Interviewer: The starting design is a nanobody against a thioredoxin-like fold domain-containing protein from Methanosarcinales.

Target: MDVIVKVFGSDPPCAKCKVAHDIAKKVSERIGEGVVVEKHGALSEEGDKYGIMMTPTVVVNDEIVVVGKAPSEKKLEELIRSKM

Starting binder: QVQLQESGGGLVQPGGSLRLSCAASGFTLRFYTLYWVRQAPEKGLEWVSTILSIDDATYYKDSVKGRFTVSRDNAKNTLYLQMNSLKPEDAAQYYCARGRGGFGDNLEFDYRGQGTQVTVSS

The predicted pose of the binder on its target:
């Protein structure tokens, strides 16, 4: 079962939003199979599901893990691998 | 088997303090966003506090901000809620929870303990 990483950002993306998405993609590529990265707008229907209040916000398997900043690459990878 | 077990509740006078504990087993606490929620008699579940997984950022319901502190000890796999300056309105069954979805009013929980009772009376 894949680990789903959702990155919520503004439209157009803010600087931190771009960094957060790039980190999620980099981690996903390093891990390979079993990770899916999705990009979403904070004001979208998907964003409403989590009550997104700041951008970027990162959600992993439906849990908010970071609010208002890009995640540490090392910590995000560790977190994703703990769920595989 | 994933389990959460709350303890530390009791009877206190207004203005008193309690420290709640939530012992986790079957999963590594630091990799999950965790919640404290409470339920008073004849009321629905009410969000109290959240601690995020990656950066340990904490969030509180406005009415408890400044009085309650959520924390965790990853070595003991235990979540805490320090409650100071307790008021009668804080009386409730308190639960720690691991959930899906957001925080605030949009909570969905995968796991919740049996709860621990906090009673505030003169």
């Amino acid at each position: 079962m894949d680990v789903i990483v959702k990155v919520f950002g503004s439209d157009p993306p803010c600087a931190k939003c771009k960094v957060a998405h790039d980190i999620a993609k980099k981690v996903s590529e390093r891990i390979g199979e079993g990770v899916v990265v999705e990009k979403h707008g904070a004001l979208s229907e998907e964003g409403d599901k989590y009550g997104i209040m700041m951008t970027p916000t990162v959600v992993v398997n439906d849990e908010i893990v970071v609010v208002g900043k890009a995640p540490s690459e090392k910590k995000l990878e560790e977190l994703i691998r703990s769920k595989m | 088997q994933v389990q959460l077990q709350e303890s530390g509740g009791g009877l206190v006078q207004p203005g008193g303090s309690l420290r709640l504990s939530c012992a986790a087993s079957g999963f590594t606490l630091r990799f999950y966003t965790l919640y404290w929620v409470r339920q008073a008699p004849e009321k629905g579940l009410e969000w109290v506090s959240t601690i995020l997984s990656i950066d340990d950022a904490t969030y509180y319901k406005d009415s408890v901000k400044g009085r309650f502190t959520v924390s965790r000890d990853n070595a003991k796999n235990t979540l805490y809620l320090q409650m100071n300056s307790l008021k009668p309105e804080d009386a409730a069954q308190y639960y720690c929870a691991r959930g899906r979805g957001g925080f605030g009013d949009n909570l969905e929980f995968d796991y919740r303990g049996q709860g621990t009772q906090v009673t505030v009376s003169s």

How does it sit?

Designer: Every structure here is computed, and every effect comes from comparing predicted interfaces, with nothing measured. Numbering runs sequentially along each chain rather than by an antibody scheme.

The binder's CDR2 lays L52 and I54 on a hydrophobic patch formed by the target's I64 to V67 strand and the helix carrying L76 and L79, while binder D55 pairs with target K69. In CDR1, R30 and F31 meet that helix, and Y32 and T33 meet the strand. CDR3 reaches target D48, M53, D62 and V67.

Interviewer: Binder D105, in CDR3, has no lasting contact with the target. In which direction does D105→R push binding?

Designer: Upward, by the prediction. The arginine only grazes target D48 and G51, so the gain may come from removing a negative charge near the acidic D48. This variant becomes the working design, the one that changes are made on and compared with.

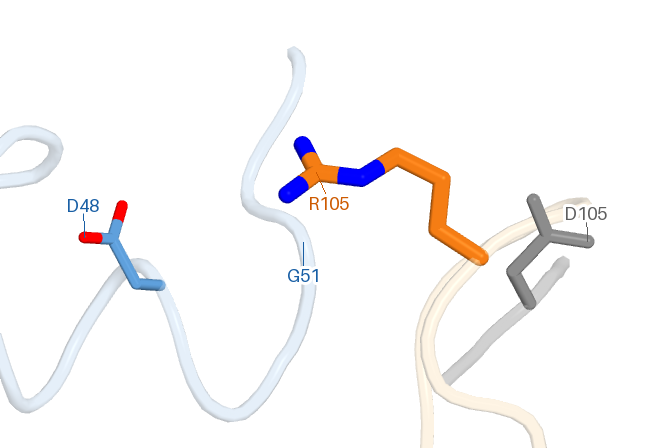
D105→R beside target D48 and G51, with the old side chain gray, the new one orange and target residues blue. In every panel, a dashed line is a polar contact in that particular model; the discussion ignores those that don't recur across predictions.

Interviewer: In CDR3, R98 just brushes target E63. Evaluate the effect of R98→W on affinity.

Designer: Predicted affinity decreases sharply. Tryptophan lies against E63 and hydrogen-bonds to it, but binder Y32 loses its contact there. The bulky ring may displace that neighbour, and losing a positive charge near an acid could also hurt. R98 stays.

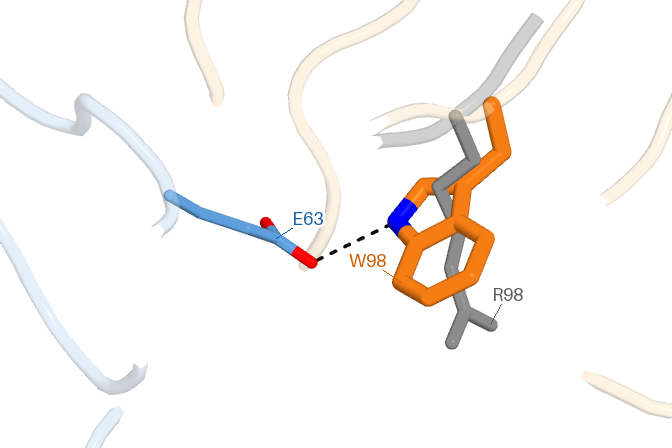
R98→W with target E63.

Interviewer: I54 in CDR2 nestles among target V65, V66, K75, L76 and L79. What is your best estimate: does I54→W strengthen, weaken or preserve binding?

Designer: It weakens it greatly, by this estimate. No reliable pose emerges, so there are no new contacts to read. Tryptophan is probably too large for the space between strand and helix, and the change is dropped.

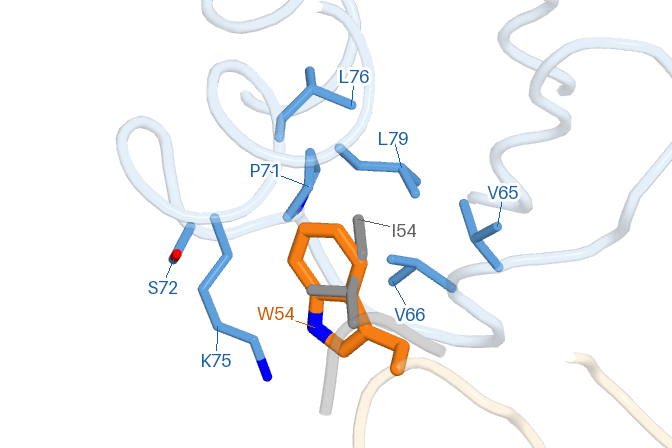
I54→W among target V65, V66, K75, L76 and L79.

Interviewer: The same isoleucine now changes with its CDR2 neighbour S53, which lightly touches target V65 and L79. Could S53→V with I54→L give a tighter hold?

Designer: Yes, a tighter hold is predicted. V53 settles against target V65 and L79. L54 keeps the isoleucine's partners except V66, and gains backbone hydrogen bonds with target V65 and K75. Moderately sized hydrophobic side chains seem to fill this patch well, though the trial cannot divide the credit. Both join the working design.

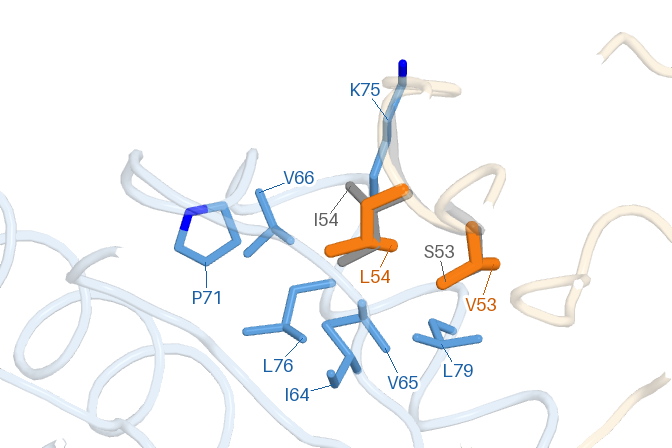
S53→V and I54→L with target I64, V65, V66, K75, L76 and L79.

Interviewer: Y32 in CDR1 rests on target E63, and binder R105 now forms a salt bridge with target D48 and touches G51. Predict how Y32→K with R105→Q shifts affinity.

Designer: Downward; affinity likely drops a long way. K32 sits near the target's positive K83, and Q105 finds no stable partner. Binder F31 and N106 lose hydrogen bonds to target K83 and K49, respectively. Charge repulsion is plausible, but neither change is isolated, and neither is kept.

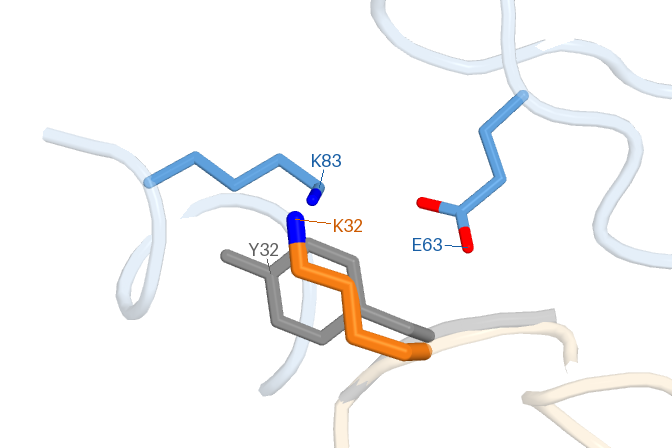
Y32→K with target E63 and K83.

Interviewer: N106 in CDR3 hydrogen-bonds to the backbone of target D48 and K49, and leans on K49. Which way does N106→Y push binding?

Designer: Nowhere much; predicted binding stays put. Tyrosine makes no lasting contact, and binder R105 comes off target G51. That suggests this stretch of CDR3 contributes little. The working design keeps N106.

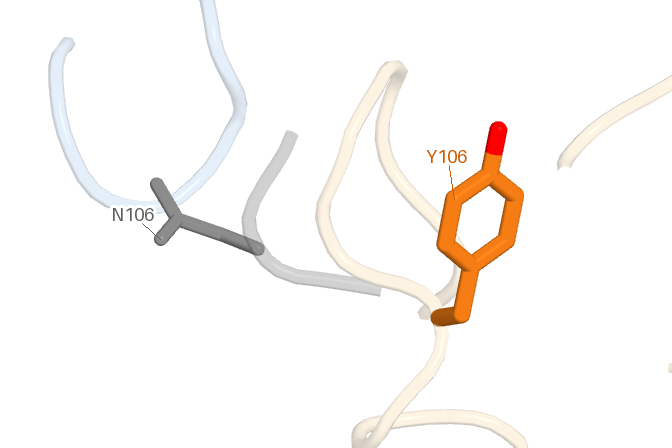
N106→Y, with the old binder laid onto the new pose and no target residue near enough to draw.

Interviewer: Back to binder Y32, resting on target E63. What effect does Y32→P have on affinity?

Designer: Computed affinity decreases steeply. Proline scarcely reaches E63. Binder F31 also loses target L79 and its hydrogen bond to K83, while binder L52 loses target I64. Proline restricts the backbone and lacks an amide hydrogen, so it may distort CDR1 and shift the neighbours. It is discarded.

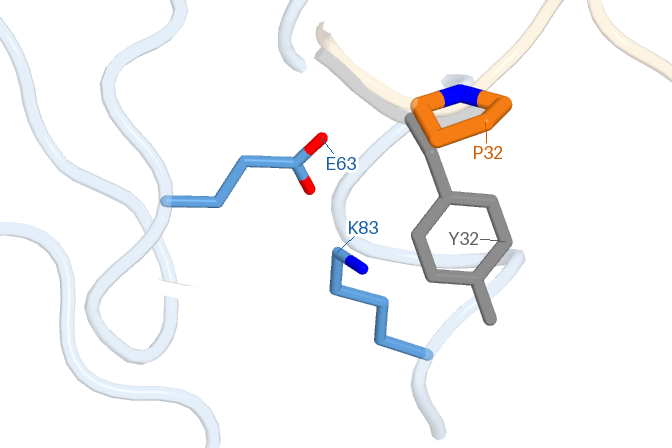
Y32→P with target E63 and K83.

Interviewer: In CDR3, R100 lies against target D62, and N106 still bonds to the target backbone at D48 and K49. Would you estimate that R100→K with N106→K strengthens, weakens or preserves binding?

Designer: Preserves it, by this estimate. K100 still meets D62, K106 lies against target Y50, and binder R105 leaves target G51. Lysine retains the charge at 100, and 106 again looks tolerant. The pair is not carried forward.

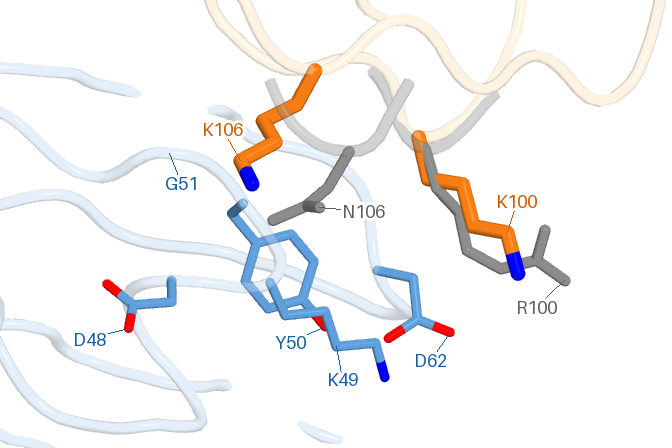
R100→K and N106→K with target D48, K49, Y50, G51 and D62.

Interviewer: Binder Y32 still sits against target E63. Could Y32→H tighten the hold?

Designer: Yes, the modelled hold is tighter. Histidine keeps a ring against E63 and adds a hydrogen bond to it. The smaller ring probably places a donor where the glutamate can accept it. H32 enters the working design.

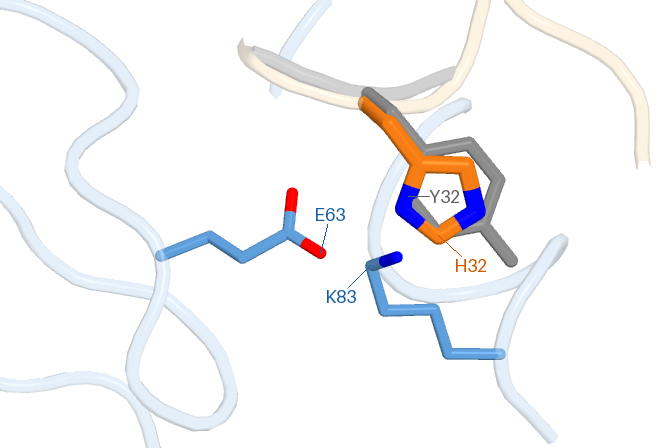
Y32→H with target E63 and K83.

Interviewer: L52 in CDR2 covers target I64 through V67, while G102 in CDR3 skims target Y50. Predict the direction of affinity for L52→K with G102→Y.

Designer: Downward, with a large drop expected, and the binder cannot be placed with confidence. Burying a charge on a hydrophobic strand would be costly, and replacing glycine with a large ring could strain CDR3. Either might be responsible, and both are set aside.

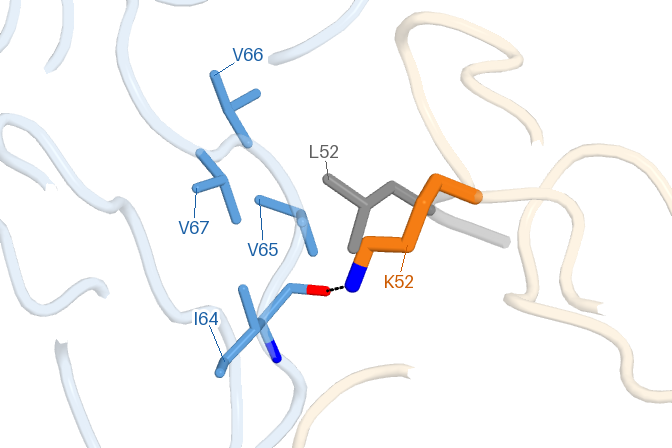
L52→K with target I64, V65, V66 and V67.

Interviewer: D55 in CDR2 lies against target K69 and forms a salt bridge with it. In which direction does D55→L push binding?

Designer: Far downward, in the prediction. Leucine touches target V66 and K69 but cannot pair with the lysine's charge. Extra hydrophobic contact apparently fails to replace the salt bridge, so D55 stays.

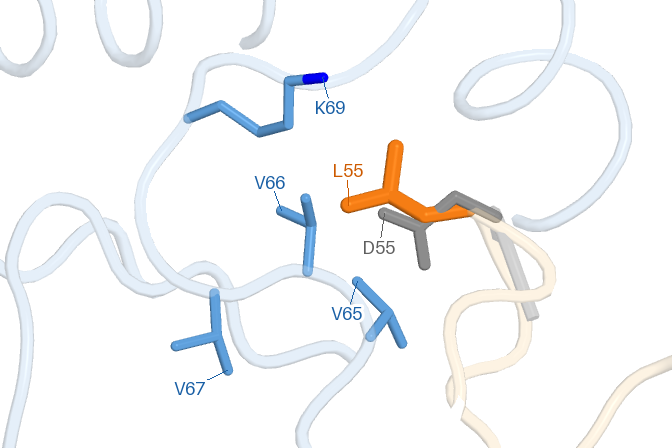
D55→L with target V65, V66, V67 and K69.

Interviewer: In CDR3, G99 grazes target D62 and E63, and F103 rests on target M53 and V67. Evaluate G99→I together with F103→I.

Designer: Predicted affinity decreases. I99 only brushes E63, I103 has no consistent partner, and binder T33 loses a backbone hydrogen bond to target E63. Isoleucine may lack the ring's reach at 103, or crowd the loop at 99. Neither is kept.

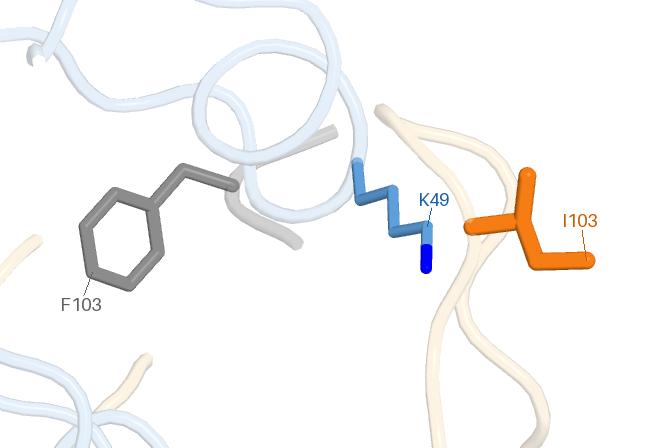
F103→I with target K49, the old binder laid onto the new pose.

Interviewer: F31 in CDR1 lies along target E78, L79 and S82, with a backbone hydrogen bond to K83. What is your best estimate for F31→Y?

Designer: It preserves binding, by this estimate. Tyrosine retains those contacts except the one with E78. The ring presumably does the work, with little added by the hydroxyl. F31 remains.

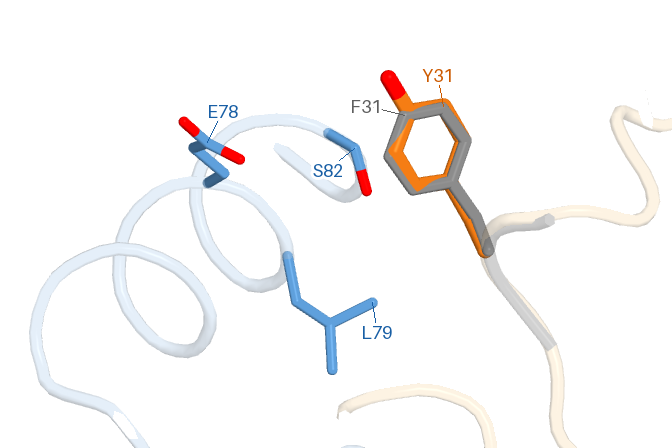
F31→Y with target E78, L79 and S82.

Interviewer: Binder D55 pairs with target K69, and binder R105 now just rests on target G51. Could D55→V with R105→S give a tighter hold?

Designer: No, a much looser hold is predicted, with no trustworthy pose to inspect. Losing the K69 salt bridge would fit the D55→L result, although this trial does not separate its two changes. The working design stands.

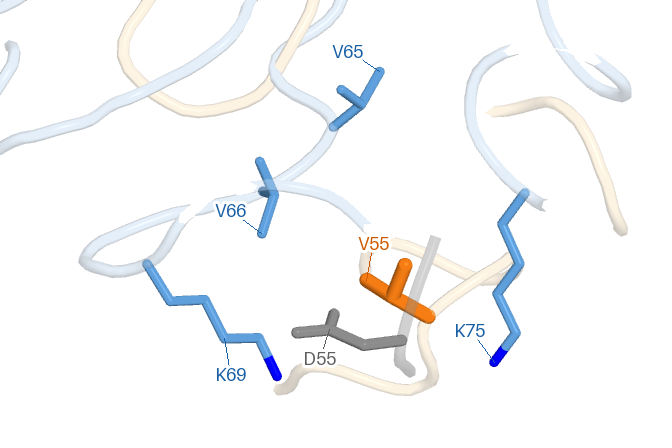
D55→V with target V65, V66, K69 and K75, the variant laid onto the earlier design's pose.

Interviewer: T33 in CDR1 makes a backbone hydrogen bond with target E63 and bonds to the backbone of target I64. Predict which way T33→N shifts affinity.

Designer: Downward; affinity likely falls heavily. Asparagine keeps the I64 bond but loses the E63 one. Binder H32 also lets go of E63, and binder L52 of I64. The longer side chain may push CDR1 away from the strand, so T33 is retained.

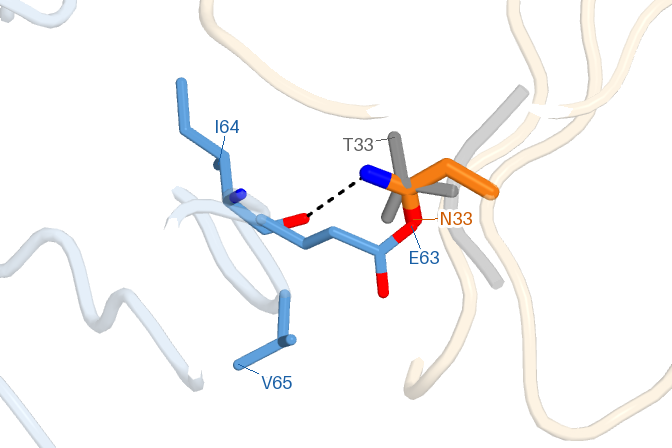
T33→N with target E63, I64 and V65.

Interviewer: R105 in CDR3 still rests on target G51. Where does R105→L push binding?

Designer: Nowhere; predicted binding stays about level, though leucine makes no persistent contact. This supports the idea that D105→R helps mainly by removing the aspartate. R105 stays.

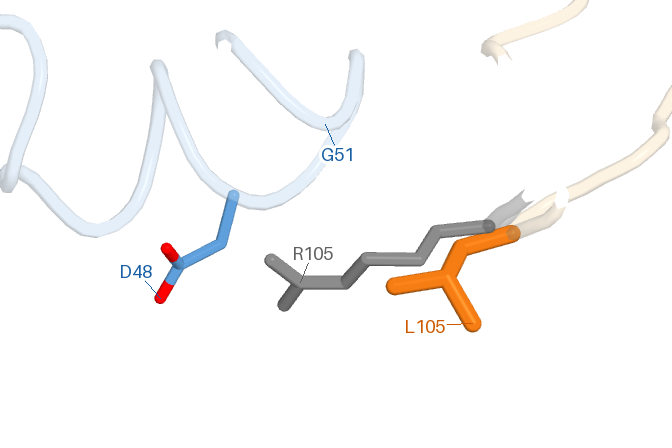
R105→L with target D48 and G51.

Interviewer: Which design comes out best overall?

Designer: The one carrying Y32→H, S53→V, I54→L and D105→R. It is predicted to bind far better than the start, with a confidently modelled interface.

Final design: QVQLQESGGGLVQPGGSLRLSCAASGFTLRFHTLYWVRQAPEKGLEWVSTILVLDDATYYKDSVKGRFTVSRDNAKNTLYLQMNSLKPEDAAQYYCARGRGGFGRNLEFDYRGQGTQVTVSS

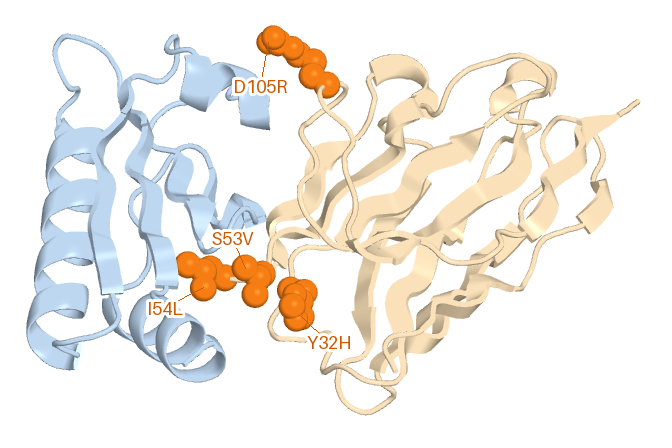
The final complex, with the target pale blue, the binder pale orange and side chains that differ from the start as orange spheres.

Interviewer: So what does this target want from a binder?

Designer: The predictions favor medium-sized aliphatic side chains, L52, V53 and L54, on the hydrophobic patch around target V65 and L79. Around that core they favor well-matched polar partners: an acid at binder 55 for target K69, a hydrogen-bonding histidine at 32 for target E63, and a compact threonine at 33 for the strand's backbone.

On the target's helix, phenylalanine and tyrosine serve about equally at binder 31. In CDR3, arginine is preferred to tryptophan at 98, and G99 and F103 look worth keeping, though they are only tested together. Binder 105 and 106 are tolerant, provided 105 avoids aspartate near target D48.

The predictions disfavor a bulky ring at binder 54, proline at 32, asparagine at 33 and a hydrophobic replacement at 55. Lysine at 32 or 52 is also suspect, on the weaker evidence of paired changes.